Biochemist: What surface of the target does this binder cover? The target is an HTH arsR-type domain-containing protein, and the binder is a 94-residue minibinder.

Target sequence: MNKKCLCCFKAVADDSRAAIYSFVQKAGQCGVSQIVGNFKLTQPTVSYHLSELAKTGLLKRIKKGREVYYEAICTCGMGKEKSCPVAD

Starting binder: GRMEKRALLRTVRAAQRVAKRERASEELRGKFDHFADALLEVSPRDRKVIARIAYFAARLLRRMAREVKRRSPRGSREAYRLAREAERTQRELQ

Backbone model:
């Protein structure tokens, strides 16, 4: 019934994407530049991973003027952040 | 692999039984339920996805083992054994 859990595991199966998700989860709300500065990846590659994480609901994309930020949110199909299997 | 998926599902089912018996929190029990649900749906060909599920399951099992250690040393040992099983499955997939 709840395919969202599998989609979340698929989203974090890529090592780079998992590392980006973990960084945002630990750091809280992050700008794209802050995220790019912490990885040996190009900005288009980081933006792609952030977009994929946002599509799954693991990240929330927030636009503040010209800047885009991301924060980890409750994304599990159970609807509670603490029960999400990929969240700490 | 089909064998690794089956092995991990058995490990997660056992984790569910330990969590229920040891009266683990709703959070812990819910997470194990999510692992089982994902394993029932995942293709055996998706080795990276299965390995990632194994990774999170092992972490949660070790957390449960620590949380129940004082009141149930047997339950703690069982949770650690299951964590090692999940970690072995992860290594076989990588």
């Amino acid at each position: 019934m709840n395919k969202k859990c599998l989609c979340c595991f698929k989203a974090v199966a890529d090592d780079s994407r998992a590392a980006i998700y973990s960084f945002v989860q630990k750091a809280g709300q992050c700008g794209v530049s802050q995220i790019v500065g912490n990885f040996k990846l190009t900005q288009p590659t980081v933006s792609y991973h952030l977009s994929e994480l946002a599509k799954t609901g693991l990240l929330k994309r927030i636009k503040k003027g010209r800047e885009v930020y991301y924060e980890a949110i409750c994304t599990c199909g159970m609807g509670k952040e603490k029960s999400c299997p990929v969240a700490d | 692999g089909r064998m690794e998926k089956r092995a991990l599902l058995r490990t997660v089912r056992a984790a569910q039984r330990v969590a229920k018996r040891e009266r683990a929190s709703e959070e812990l029990r819910g997470k194990f339920d999510h692992f089982a649900d994902a394993l029932l749906e995942v293709s055996p060909r998706d080795r990276k996805v299965i390995a990632r599920i194994a990774y999170f399951a092992a972490r949660l099992l070790r957390r449960m083992a620590r949380e129940v250690k004082r009141r149930s040393p047997r339950g703690s040992r069982e949770a650690y054994r299951l964590a090692r099983e999940a970690e072995r499955t992860q290594r076989e997939l990588q």

Structural biologist: It covers a helix near the target's N-terminus, including C5, L6, F9, K10 and V12, along with nearby D15 and the C-terminal loop from K82 to D88. Binder helices 2 and 3 lie against this partly hydrophobic, partly charged surface. All structures and binding outcomes here are computed predictions, not measurements.

Biochemist: Each variant builds on the incumbent, the best design so far. Does E27->V/E41->R leave binding unchanged?

Structural biologist: Yes, predicted binding is about the same, so the starting design stays. On binder helix 2, valine rests against target K82 just as E27 does. Binder E41 only grazes target L6, while arginine reaches target K3, adding contact but bringing two positive charges together. Those effects may offset each other.

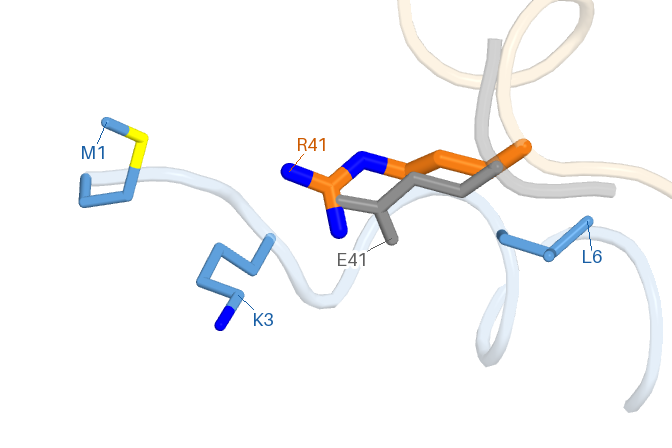
Binder edit E41->R near target M1, K3 and L6, with the old side chain gray, the new one orange and target residues blue. In every panel, a dashed line is a polar contact in that particular model; the discussion ignores those that don't recur across predictions.

Biochemist: True or false: F56->W/R59->K would boost affinity.

Structural biologist: False; predicted affinity goes down. On binder helix 3, F56 sits against target F9 and V86, and R59 forms a salt bridge with target D88. The variant has no reliable modelled placement. Lysine keeps the charge, so tryptophan's bulk is a plausible cause, but the pair doesn't isolate it.

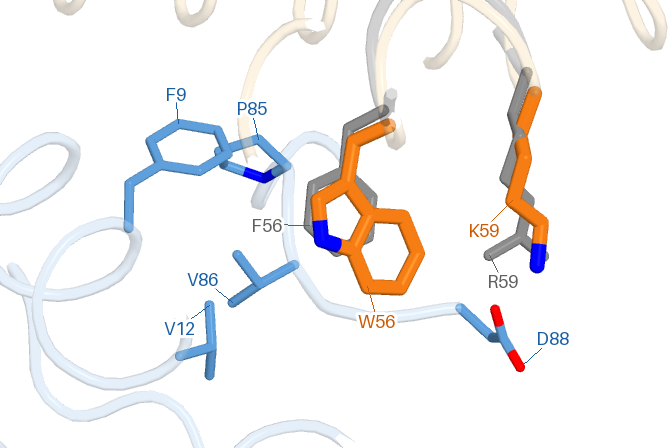
Binder edits F56->W/R59->K with target F9, V12, P85, V86 and D88.

Biochemist: Would swapping the incumbent for E41->R/R52->L improve our binder?

Structural biologist: No, it's a large predicted setback, with no trustworthy pose. Binder R52, on helix 3, lies against target V12, hydrogen-bonds to its backbone and pairs with target D15. Leucine's side chain can make neither polar interaction. Since E41->R is tolerated in the earlier pair, losing R52 is the likelier problem.

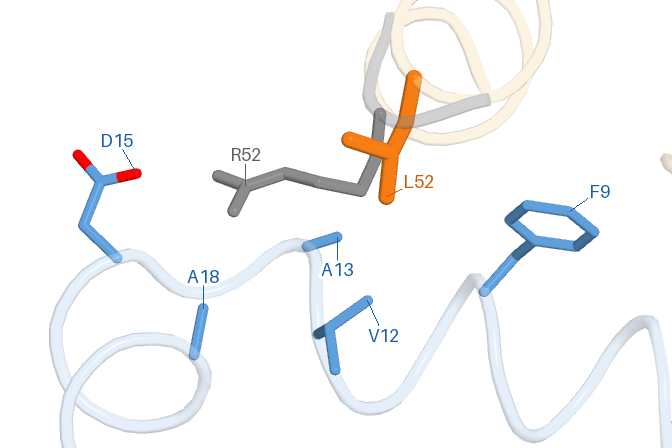
Binder edit R52->L with target F9, V12, A13 and D15.

Biochemist: So if I introduce E27->Y/F56->Q, does binding go down?

Structural biologist: Yes, it's predicted to drop. Binder position 27 trades its contact with target K82 for one with S83 and a hydrogen bond to the D88 backbone. Glutamine at 56 bonds to the target's V86 backbone but gives up the ring's packing against F9 and V86. The new hydrogen bonds may not repay that lost hydrophobic contact, though either edit could contribute.

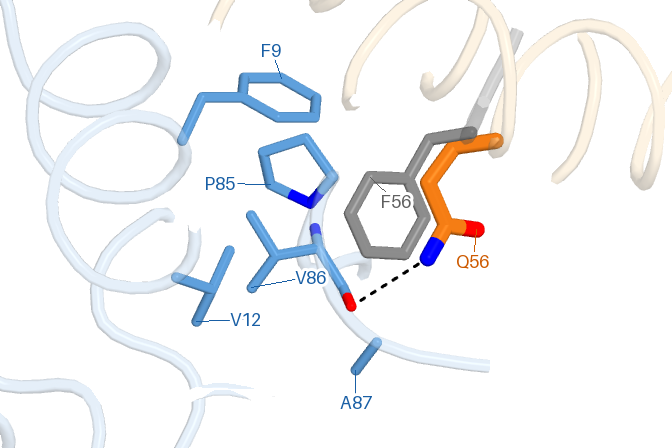
Binder edit F56->Q with target F9, V12, P85 and V86.

Biochemist: What verdict would you give R52->H alone?

Structural biologist: Unfavourable; predicted binding goes down, and the binder's position becomes uncertain. Histidine can hydrogen-bond, but it is shorter than arginine and mostly neutral, so it probably cannot serve both the target's V12 backbone and D15.

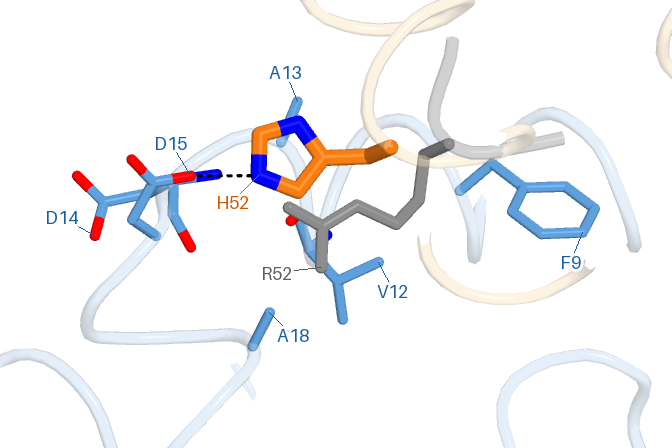
Binder edit R52->H with target V12, A13, D14 and D15.

Biochemist: Does K31->M/K48->S leave binding unchanged?

Structural biologist: No, modelled binding weakens, and no dependable arrangement emerges. Binder K31, on helix 2, lies along target S83 and P85 and hydrogen-bonds to the backbone of K82 and A87. Methionine has similar reach but lacks the amino group that donates those bonds. Binder K48, on helix 3, only brushes target A13, so I suspect the loss of K31 matters more.

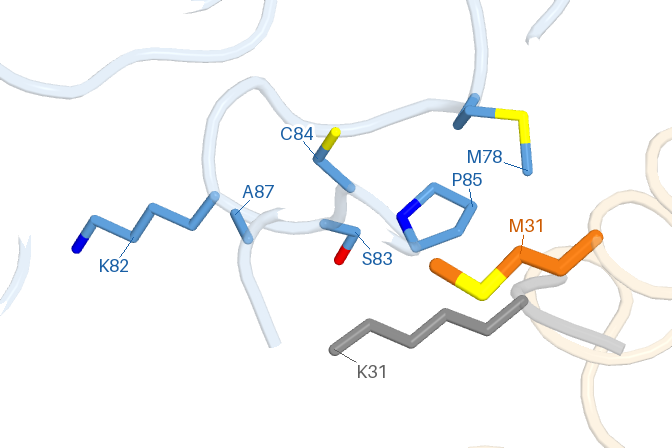
Binder edit K31->M with target K82, S83, P85 and A87.

Biochemist: True or false: E27->S/F35->Y would raise affinity.

Structural biologist: False; computed affinity stays level, and the starting design remains the incumbent. Serine replaces packing against target K82 with a hydrogen bond to its backbone. On binder helix 2, tyrosine meets target F9 and P85 as F35 does, so its added hydroxyl seems to offer little.

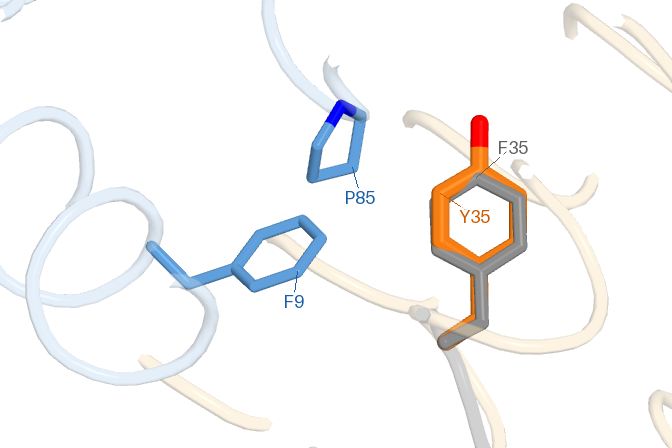
Binder edit F35->Y with target F9 and P85.

Biochemist: Would swapping the incumbent for F35->M improve things?

Structural biologist: Yes, it's a predicted improvement, and this becomes the incumbent. Methionine keeps the contacts with target F9 and P85. Around it, binder K31 gains a hydrogen bond to the target's C84 backbone, binder H34 meets target S83, and binder A38 meets target C5. A flexible hydrophobic chain in place of a rigid ring may let helix 2 settle more closely.

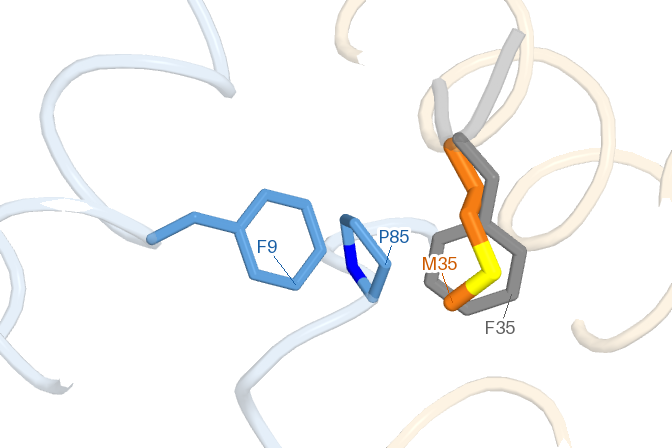
Binder edit F35->M with target F9 and P85.

Biochemist: So if I add L60->F, does binding go down?

Structural biologist: No, it's expected to hold steady, and the edit isn't kept. Binder L60, on helix 3, just grazes target P85. The larger ring extends toward target A87 and D88 as well, but all its contacts are glancing, perhaps too light to matter.

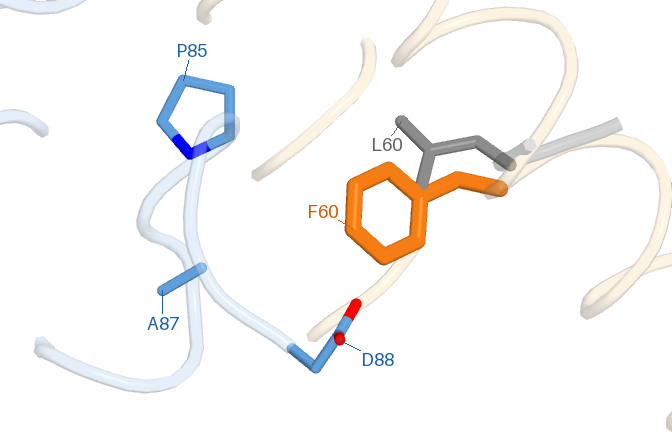
Binder edit L60->F with target P85, A87 and D88.

Biochemist: What's your verdict on K48->F?

Structural biologist: Unfavourable; modelled binding falls. Both side chains only skim target A13, so the contacts don't explain the drop.

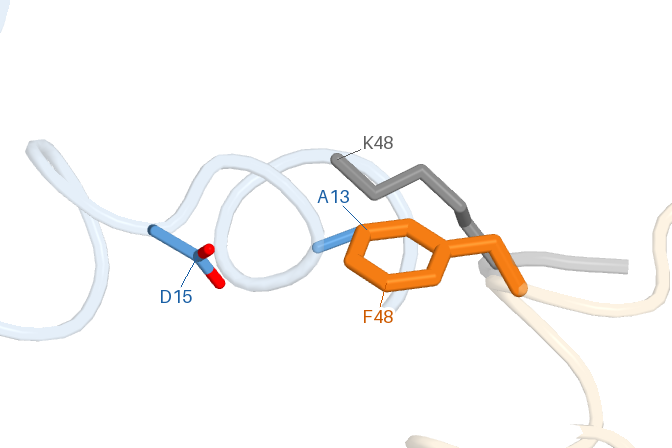
Binder edit K48->F with target A13 and D15.

Biochemist: Does D46->E leave binding unchanged?

Structural biologist: Yes, essentially unchanged in the prediction, so the incumbent stays. Binder D46 sits in the loop before helix 3 and hardly reaches target K10. Glutamate, one carbon longer, forms a salt bridge with it. Such a pair may earn little when water competes for both charges and the side chains must give up mobility.

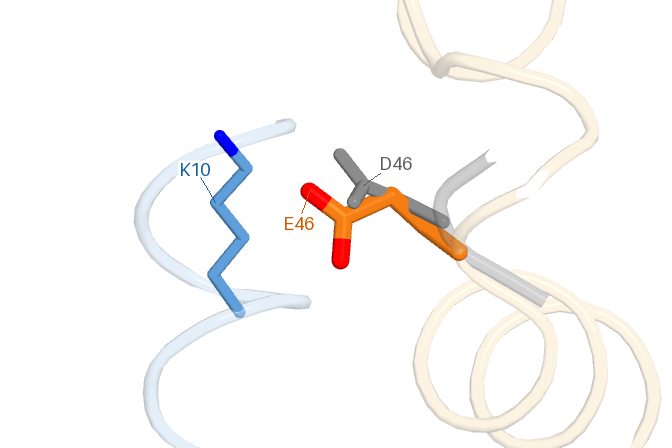
Binder edit D46->E with target K10.

Biochemist: True or false: Y55->W/R59->K would boost affinity.

Structural biologist: True, predicted affinity goes up, and both edits join M35 in the incumbent. The contacts don't show why. Neither aromatic residue at position 55, on binder helix 3, touches the target consistently, and lysine simply preserves the salt bridge with target D88. I can't credit either edit alone, but lysine's acceptability here adds to my suspicion of F56->W in the earlier pair.

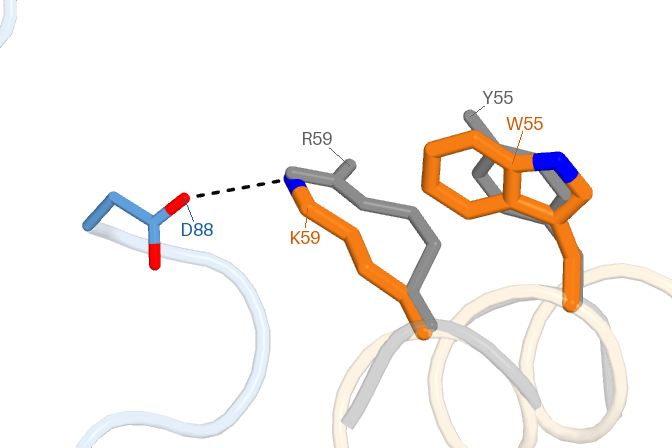
Binder edits Y55->W/R59->K with target D88.

Biochemist: Would moving to the K31->W/H34->W variant improve the binder?

Structural biologist: No, it's a major predicted setback, and the binder can't be placed with confidence. In the incumbent, K31 bonds to the target backbone at C84 and A87. Binder H34, a turn along helix 2, nestles against target C5, M78, S83 and P85 and hydrogen-bonds to S83. Two bulky rings probably disrupt those bonds and crowd the target's loop.

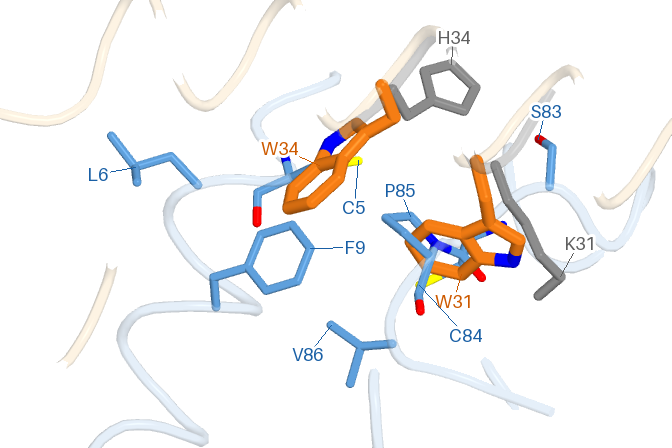
Binder edits K31->W/H34->W, laid onto the incumbent's pose, with target C5, S83, C84 and P85.

Biochemist: So if I introduce E27->A/L60->F, does binding go down?

Structural biologist: No, it's predicted to go up, and both edits carry forward. Alanine still touches target K82, and F60 now rests against target P85 and D88. Binder K31 exchanges its backbone bond to target A87 for one to K82 and gains a salt bridge with D88, while binder F56 picks up target P85. Removing the glutamate may free neighbouring K31 to engage the target differently. L60->F alone is neutral on an earlier incumbent, so the gain could come from alanine or from the combination.

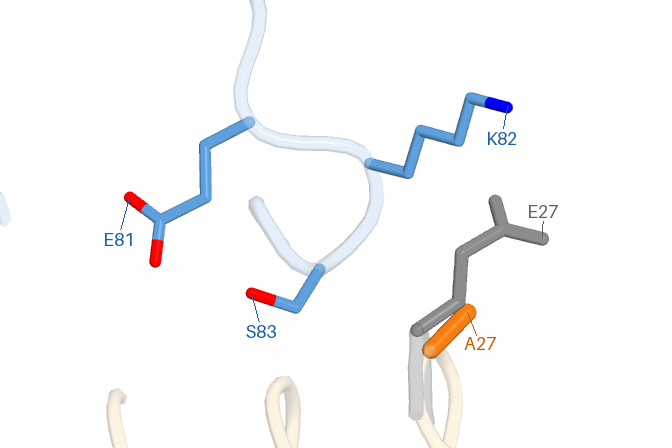
Binder edit E27->A with target E81, K82 and S83.

Biochemist: What verdict would you give A38->F/V49->T?

Structural biologist: Strongly unfavourable; computed binding falls a long way. Phenylalanine adds target C5 to alanine's contacts with L6 and F9, but binder H34 loses target C5 and binder M35 loses target F9. The ring may be wedging its neighbours away. On binder helix 3, threonine keeps valine's contacts with target F9 and K10, though a hydroxyl beside that aromatic ring could also cost something.

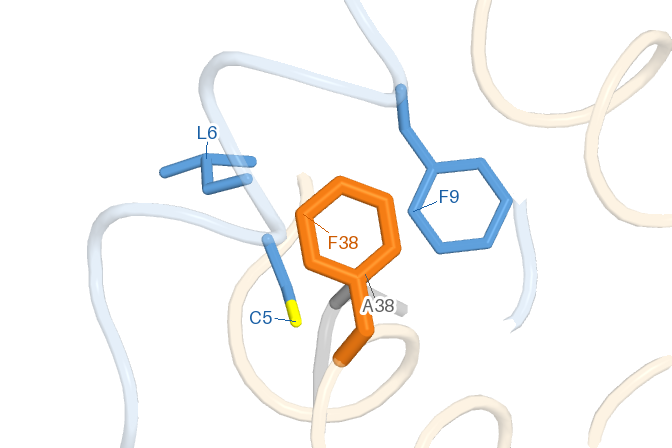
Binder edit A38->F with target C5, L6 and F9.

Biochemist: Does E26->T/M35->A leave binding unchanged?

Structural biologist: No, predicted binding goes down. Position 26, on binder helix 2, has no lasting target contact either way. Alanine at 35 scarcely reaches target F9, which methionine lies against, so lost hydrophobic packing is the likelier cause.

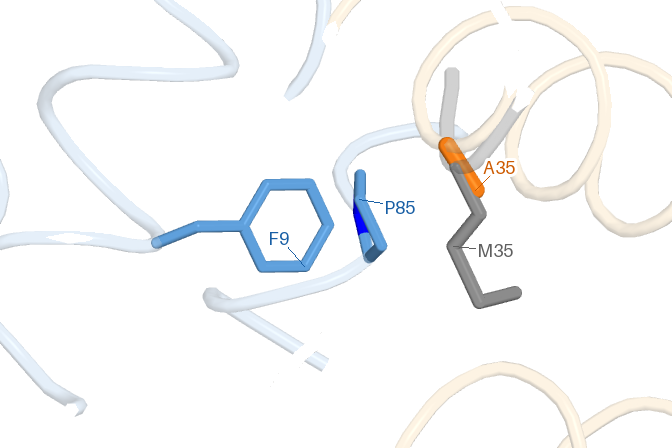
Binder edit M35->A with target F9 and P85.

Biochemist: True or false: A38->W/R52->A would raise affinity.

Structural biologist: False; expected affinity drops sharply, leaving no convincing model of the complex. Tryptophan puts great bulk where alanine fits against target L6 and F9, while trimming binder R52 removes the group that bonds to target V12 and D15. Both edits resemble ones in earlier setbacks, and their shares can't be separated.

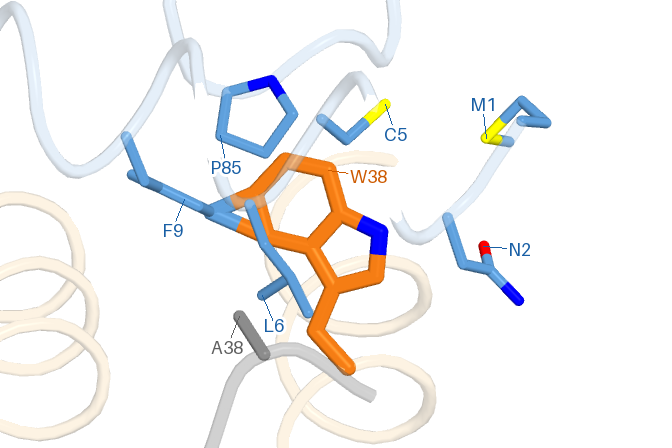
Binder edit A38->W with target C5, L6, F9 and P85.

Biochemist: Which design comes out best overall?

Structural biologist: The one carrying E27->A/F35->M/Y55->W/R59->K/L60->F. It is predicted to bind far better than the starting design, with a confidently modelled interface.

Final binder: GRMEKRALLRTVRAAQRVAKRERASEALRGKFDHMADALLEVSPRDRKVIARIAWFAAKFLRRMAREVKRRSPRGSREAYRLAREAERTQRELQ

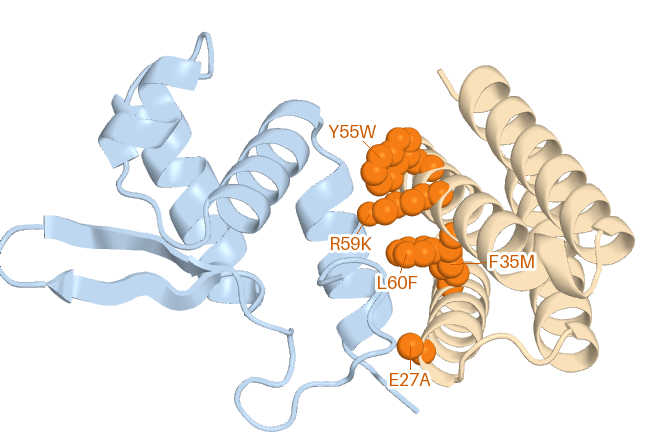
The whole final complex, with the target pale blue, the binder pale orange and the side chains that differ from the start as orange spheres.

Biochemist: So what does this target want from a binder?

Structural biologist: The predictions favour a closely fitted hydrophobic surface over target L6, F9, P85 and V86. On the binder, that means flexible methionine at 35, small alanine at 38 and phenylalanine at 56, supported by V42, V49 and I53.

Around that patch, they favour polar side chains with the right reach: binder R52 for target D15 and the V12 backbone, binder K31 and H34 for the target's C-terminal loop, and positive charges at binder 59 and 63 for target D88. Binder A27 with F60, and W55 with K59, are supported as pairs.

They argue against shortening R52, replacing K31 with a hydrophobic residue, shrinking M35 or putting phenylalanine at 48. Variants with large rings at 34 or 38, or with tryptophan or glutamine at 56, also fare worse, though most of these warnings rest on paired edits. An extra salt bridge or a bigger side chain isn't enough by itself; the predictions favour edits that preserve the fit around target F9 and the polar bonds on either side.